User: The target is the ABC transporter Uup C-terminal domain-containing protein from a Chloroflexota bacterium: MGEDDGDKLLPGEASSAHSGDADDARRWFETYDELCRLKQQILTDLESQKVRVPPEGDAEVKDDEAMLRDEYERLLERRNFWHAEFESRQGR

The starting design is an 87-residue minibinder: MRREERRERARIVIIRLFPYRSRLGESILEQVRILRERRRRRKRSDGDRERTKIIDRFYLQEAEQDERVMKKRFRRSRRRFIRRLRR

Folding the sequences together gives this model.
């Protein structure tokens, strides 16, 4: 999986987009929710560890944080997409 | 700023940057280990079993990629700071 912005889907996700099955949508939401939680914990750990880096290293820490936040935001967008799909498929 | 002072500051950054990035890499792998343990304990339907295999593979790939990126970033940063020592 690349870290670039774009339509990076997990295996089988595209086929679930056409299924109309609410349980499919719920399972993809839960999958992305778990991935978001993993990235959130990593960002929390970064916050606790960055205080040990002197100011001359601030640019390196900010670059690390930006990369991890970009990854988190992409996963969050997919999580929110499948949450909306789940709600839509229930209201059919 | 004196040349010796710049060299000492650069050494301090390298010494402090390594444990920070090393701990971050360890945290990534630990979170994957915790997630795999939770998933092993969950009861699943047959359809969920196949999806679980795909997700576990993806989690491992993502964690390994993140750890590789942190190692590369440290090496690049270290080279940058070493170049400052030579100037």
């Amino acid at each position: 999986m690349g870290e670039d912005d774009g339509d990076k889907l997990l295996p089988g996700e595209a086929s679930s987009a056409h299924s109309g099955d609410a349980d499919d949508a719920r399972r993809w939401f839960e999958t992305y929710d778990e991935l978001c939680r993993l990235k959130q914990q990593i960002l929390t750990d970064l916050e606790s560890q960055k205080v040990r880096v002197p100011p001359e290293g601030d640019a390196e820490v900010k670059d690390d944080e930006a990369m991890l936040r970009d990854e988190y935001e992409r996963l969050l967008e997919r999580r929110n997409f499948w949450h909306a799909e789940f709600e839509s498929r229930q209201g059919r | 700023m004196r040349r010796e002072e710049r060299r000492e500051r650069a050494r301090i950054v390298i010494i402090r940057l390594f444990p920070y990035r090393s701990r971050l890499g360890e945290s990534i792998l630990e979170q994957v280990r915790i997630l795999r343990e939770r998933r092993r304990r969950r009861k699943r339907s047959d359809g969920d079993r196949e999806r679980t295999k795909i997700i576990d593979r993806f989690y491992l790939q993502e964690a390994e990629q993140d750890e590789r990126v942190m190692k590369k970033r440290f090496r690049r940063s270290r080279r940058r700071f070493i170049r400052r020592l030579r100037r």

Where do they meet?

Model: The binder's two helices lie along a mostly helical target surface. It offers hydrophobic residues such as Leu38, Ile42, Leu46 and Met67, an acidic stretch from Glu56 to Asp64, and loops around Pro11 and Pro54. All structures and binding effects here are computed, not measured.

User: Binder Ile12 grazes target Pro54, and binder Val13 rests on target Glu56. What is the expected binding outcome of I12L+V13Y?

Model: Probably diminished binding, so the starting design remains the running best. The candidate has no reliably predicted pose. Tyrosine may be too bulky for valine's place on the first helix, though the mutations cannot be separated.

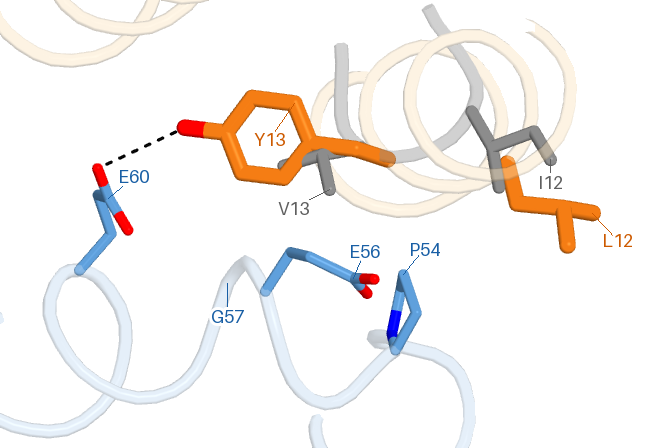
I12L+V13Y near target Pro54, Glu56 and Glu60, with old side chains gray, new ones orange and target residues blue. Each close-up shows one of several predicted models, with close polar atoms joined by dashes; the description keeps to bonds found in a majority of the models.

User: On the binder's second helix, Met70 contacts target Asp64 and Leu68. Is M70I likely to gain or lose affinity?

Model: Likely to gain a great deal, and it becomes the running best. Ile70 settles against target Met67, while binder Leu24 picks up target Asp64 and Leu68. The shorter, branched side chain may let the helices seat better together.

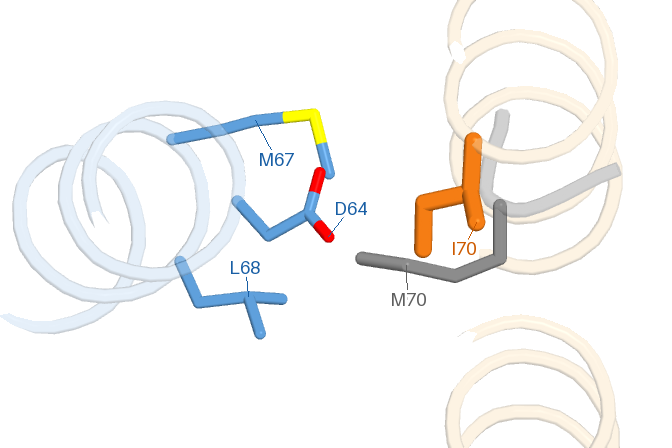
M70I beside target Asp64, Met67 and Leu68.

User: Binder Arg51 now sits near target Arg27, another positive charge. For binding, is R51A an upgrade or a downgrade?

Model: A large predicted downgrade, with no dependable pose. Removing a repulsion should help, so the contacts do not explain this result.

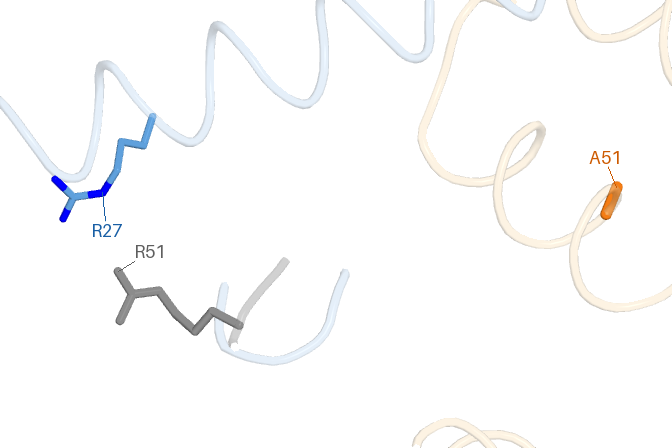
R51A overlaid on the earlier pose, beside target Arg27.

User: Binder Leu24 touches target Leu46, Asp64 and Leu68, and binder Val69 touches target Met67. What's the likely effect of L24Q+V69R?

Model: Likely a heavy loss in binding, and the binder's placement becomes uncertain. Both mutations put polar groups where hydrocarbon meets a largely hydrophobic surface, so either could be responsible.

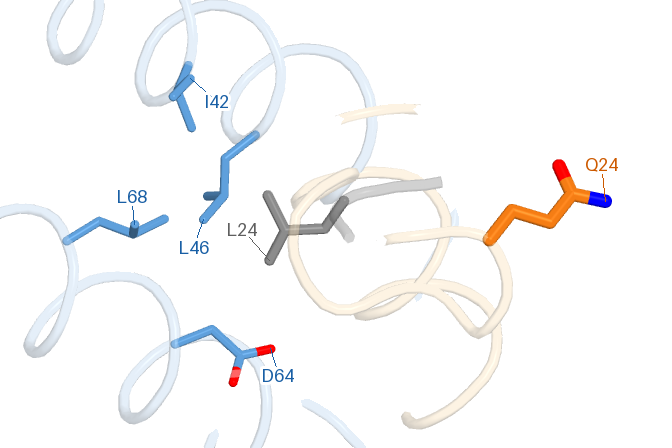
L24Q overlaid on the earlier pose, among target Ile42, Leu46, Asp64 and Leu68.

User: Binder Arg21 forms salt bridges with target Glu60 and Asp64, next to binder Leu24's patch. Does R21E+L24F show enhanced affinity over the running best?

Model: No, predicted affinity is greatly diminished, and no convincing pose emerges. Glutamate may be repelled by the target's acids, or phenylalanine may overfill leucine's space.

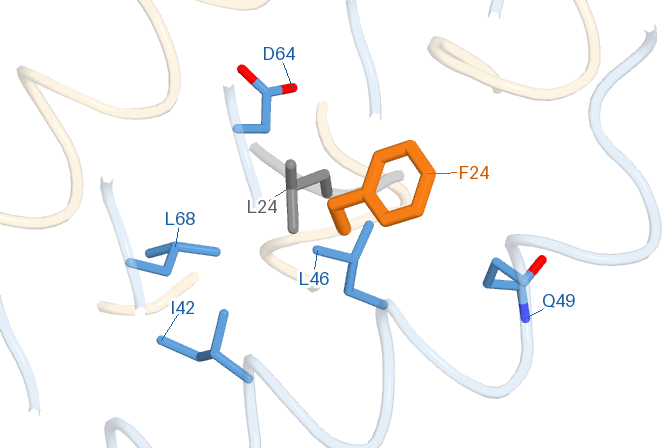
L24F among target Ile42, Leu46, Gln49, Asp64 and Leu68.

User: Binder Val13 lies against target Pro54 and Glu56. What consequence does V13I have for binding?

Model: Binding is predicted to become much weaker. Ile13 keeps Glu56 but loses Pro54, and distant binder Arg39 stops packing against target Glu34. Together with the tyrosine candidate, this suggests little room for anything larger than valine.

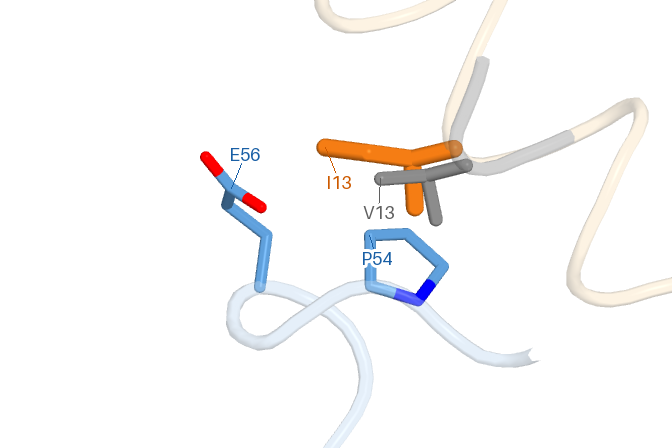
V13I beside target Pro54 and Glu56.

User: Binder Ile54 leans on Pro11 in a target loop. What is the expected outcome of I54G?

Model: Probably diminished binding. Gly54 hardly reaches Pro11, and binder Phe58 loses that contact too. Glycine removes hydrophobic cover from the proline ring and may also loosen the second helix.

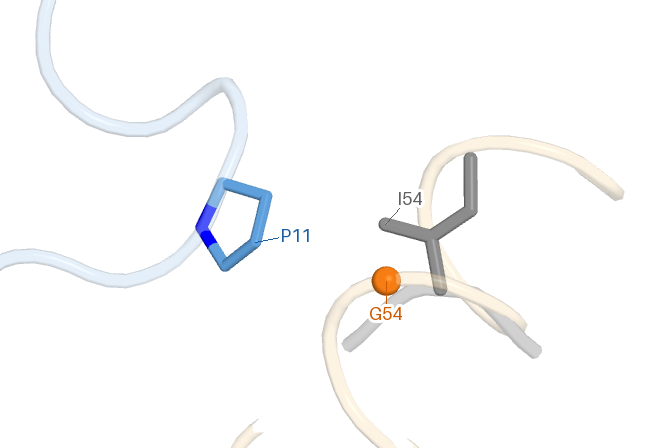
I54G facing target Pro11.

User: Binder Ser27 hydrogen-bonds to target Asp45, and binder Ile55 contacts target Leu10 and Trp28. Is S27N+I55L likely to gain or lose affinity?

Model: Likely to lose a lot. Asn27 keeps the Asp45 bond, while Leu55 retains Trp28 but trades Leu10 for target Thr31. Binder Tyr20 also loses target Gln49. Leucine's different branching may shift the fit, though the longer asparagine could contribute.

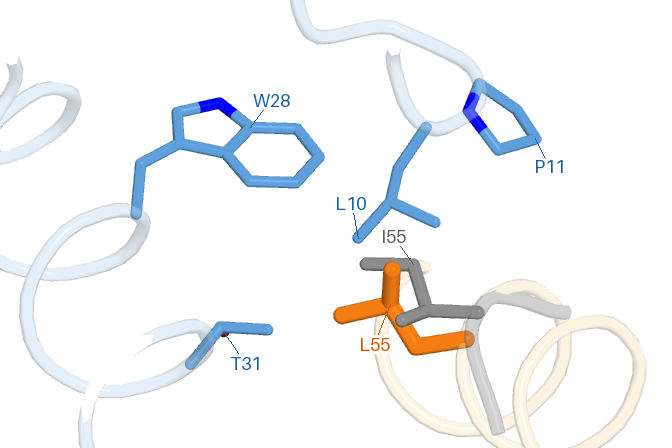
I55L among target Leu10, Pro11, Trp28 and Thr31.

User: Binder Ile12 brushes target Pro54, while binder Tyr59 rests on target Leu35 and hydrogen-bonds to target Lys39. Is I12V+Y59R an upgrade or a downgrade?

Model: A steep predicted downgrade, without a trustworthy pose. Y59R is the likelier cause, since it replaces an aromatic ring with a positive charge near a lysine, but its effect is not isolated.

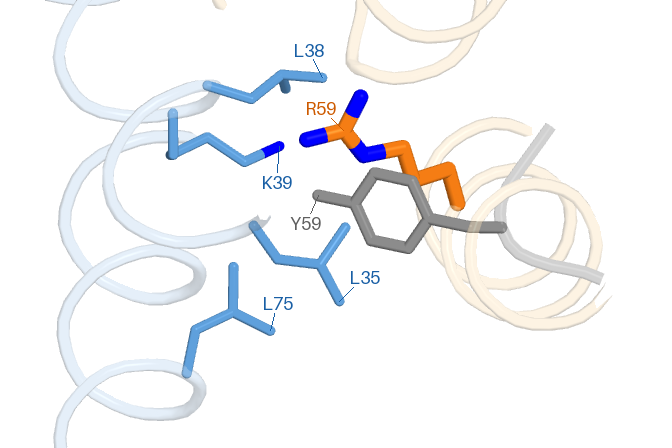
Y59R overlaid on the earlier pose, near target Leu35, Leu38, Lys39 and Leu75.

User: Binder Arg21 pairs with target Glu60 and Asp64, and binder Gln31 contacts target Leu38, Gln41 and Ile42. What's the likely effect of R21A+Q31H?

Model: Likely a gain in binding, so both mutations join M70I in the running best. His31 preserves glutamine's packing and adds hydrogen bonds to target Gln41 and Asp45. Ala21 makes no lasting contact, but binder Arg73 gains packing against target Glu60 and a salt bridge to target Asp63. Histidine's flat, polar ring plausibly suits this boundary between hydrophobic and polar surface, although either mutation could drive the gain.

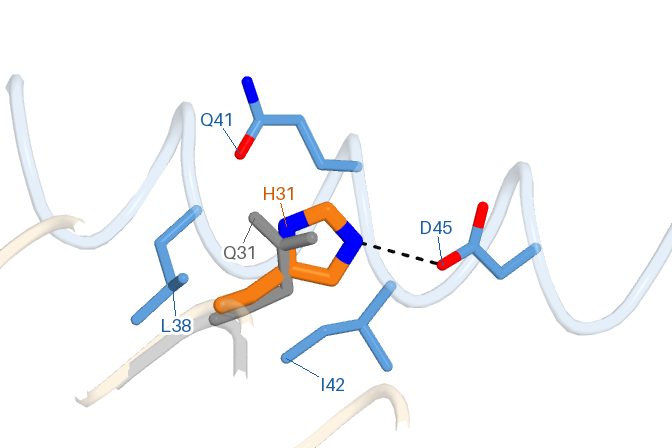
Q31H among target Leu38, Gln41, Ile42 and Asp45.

User: Binder Arg16 rests on target Pro54. Does R16E show enhanced affinity over the running best?

Model: No, predicted affinity is comparable, and the mutation is not kept. Glu16 still touches Pro54, suggesting that this contact depends on the side chain's carbon stem more than its charge.

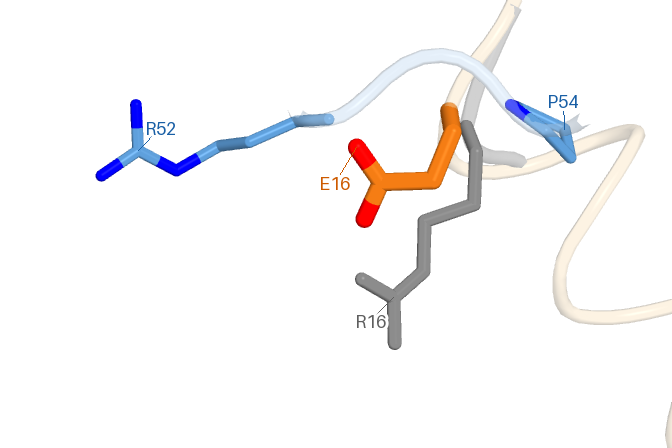
R16E near target Arg52 and Pro54.

User: Binder Arg9 lies against target Glu56 and forms a salt bridge with it. What consequence does R9Y have?

Model: Essentially none is predicted, so the running best stands. Tyr9 hydrogen-bonds to Glu56, and binder Leu17 gains target Pro54, which may offset the lost charge pair.

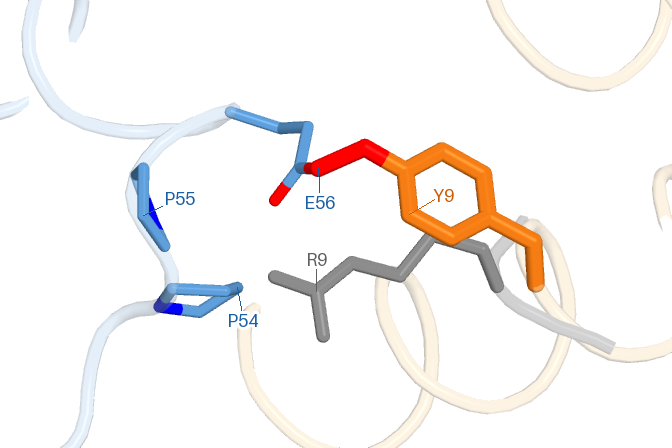
R9Y beside target Pro54, Pro55 and Glu56.

User: Binder Arg16 touches target Pro54, while binder Arg73 contacts target Glu60 and forms salt bridges with Asp63 and Asp64. What is the expected outcome of R16Y+R73S?

Model: Probably diminished binding. Tyr16 keeps Pro54 and adds target Arg52, but Ser73 manages only a hydrogen bond to Glu60. Since position 16 tolerates glutamate, losing arginine's reach and charge at the acidic patch seems the likelier cause.

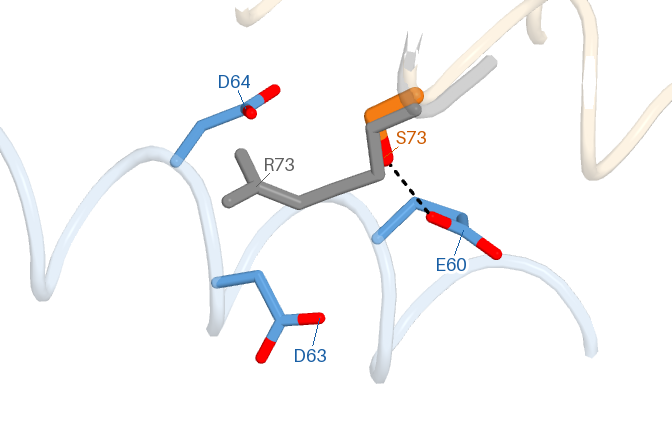
R73S facing target Glu60, Asp63 and Asp64.

User: Binder Tyr20 sits against target Gln49, Val53 and Val61 and hydrogen-bonds to Asp64. Binder Glu62 skims target Lys8. Is Y20F+E62N likely to gain or lose affinity?

Model: Likely to lose substantially. Phe20 keeps the ring contacts and adds target Lys50, but cannot bond to Asp64. Asn62 gains a hydrogen bond to target Lys39. The missing tyrosine hydroxyl may be an important anchor, though removing the charge at position 62 could also matter.

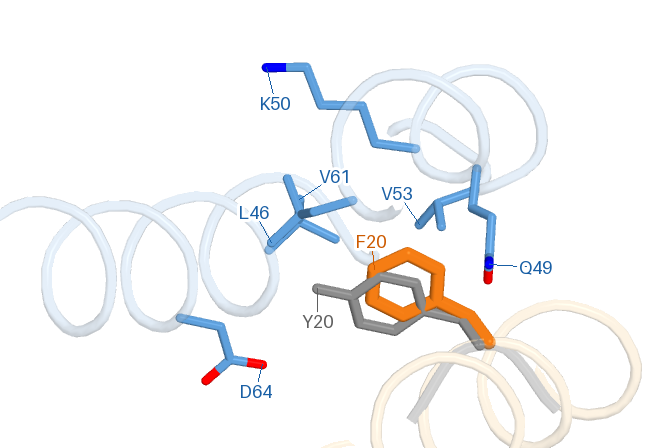
Y20F among target Gln49, Lys50, Val53, Val61 and Asp64.

User: Binder Arg16 contacts target Pro54, and binder Phe58 covers target Leu10 and Pro11. Is R16K+F58W an upgrade or a downgrade?

Model: Neither; it is a predicted sideways move and is not adopted. Lys16 and Trp58 keep the same partners. The target loop apparently accommodates a larger ring without rewarding it.

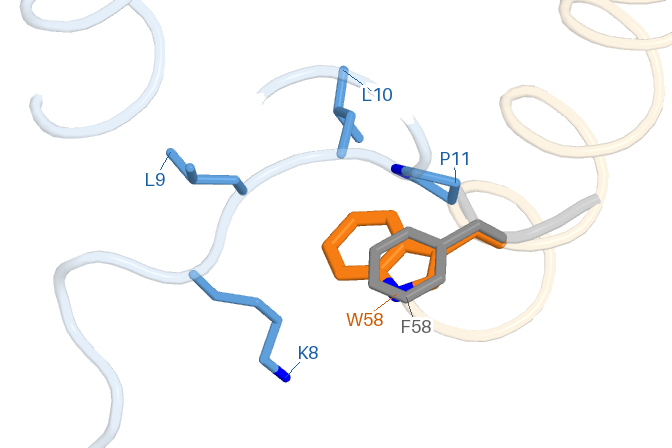
F58W along target Lys8, Leu9, Leu10 and Pro11.

User: Binder Glu62 only just reaches target Lys8. What's the likely effect of E62D?

Model: Likely no real change, so Glu62 stays. Asp62 sits near the like charge of target Glu71, and binder Tyr59 loses its contact with target Leu38 and its hydrogen bond to Lys39. Those interactions seem dispensable here.

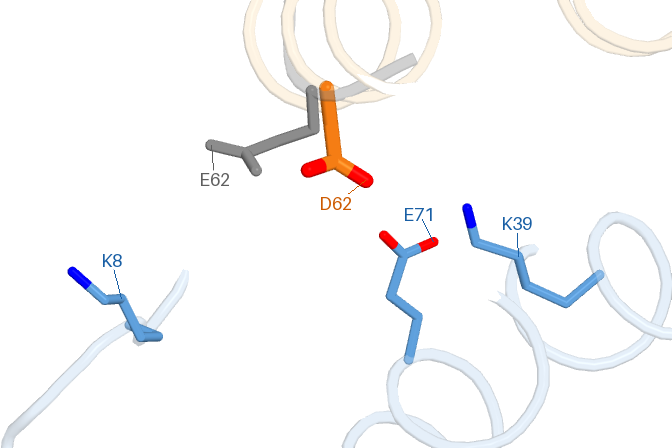
E62D near target Lys8, Lys39 and Glu71.

User: With binder Phe58 on target Leu10 and Pro11, and binder Glu62 grazing target Lys8, does F58Y+E62D show enhanced affinity over the running best?

Model: No, modelled affinity is comparable, and neither mutation is kept. Tyr58 holds the same loop residues, and Asp62 again approaches target Glu71. An aromatic face appears to be enough at position 58.

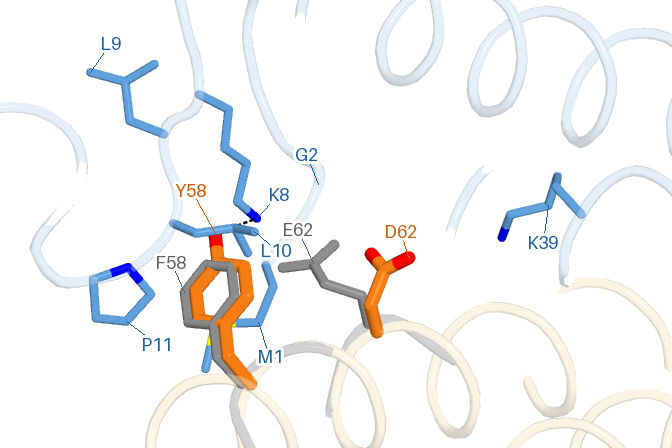
F58Y+E62D near target Lys8, Leu10, Pro11 and Lys39.

User: Which design is best overall?

Model: The one carrying R21A+Q31H+M70I, predicted to bind far better than the start: MRREERRERARIVIIRLFPYASRLGESILEHVRILRERRRRRKRSDGDRERTKIIDRFYLQEAEQDERVIKKRFRRSRRRFIRRLRR

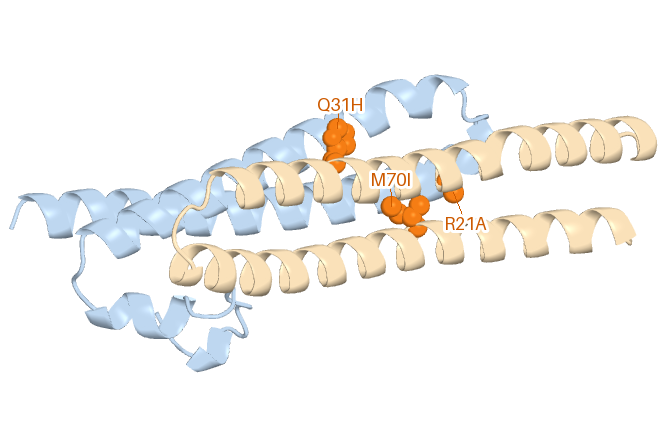
The final complex, with the target pale blue, the binder pale orange and the R21A+Q31H+M70I side chains as orange spheres.

User: What does this target want from a binder?

Model: The predictions favor closely fitted hydrophobic side chains: binder Ile70 on target Met67, Val13 on target Pro54, and Ile54 on target Pro11. Paired mutations also suggest keeping binder Leu24, Ile55 and Tyr59.

They also favor hydrogen-bond donors and positive charge facing the target's acids: binder Tyr20 at Asp64, Arg73 at Asp63 and Asp64, and His31 at Asp45, accompanied by Ala21. That evidence likewise comes from paired mutations. Not every salt bridge seems necessary, since binder Arg9 and Arg21 can be replaced. Binder position 16 accepts either charge, and position 58 accepts phenylalanine, tyrosine or tryptophan.

The predictions argue against enlarging binder Val13, putting glycine at 54 or trimming Arg51 to alanine, and, less certainly, against placing polar or charged side chains on the target's hydrophobic patches.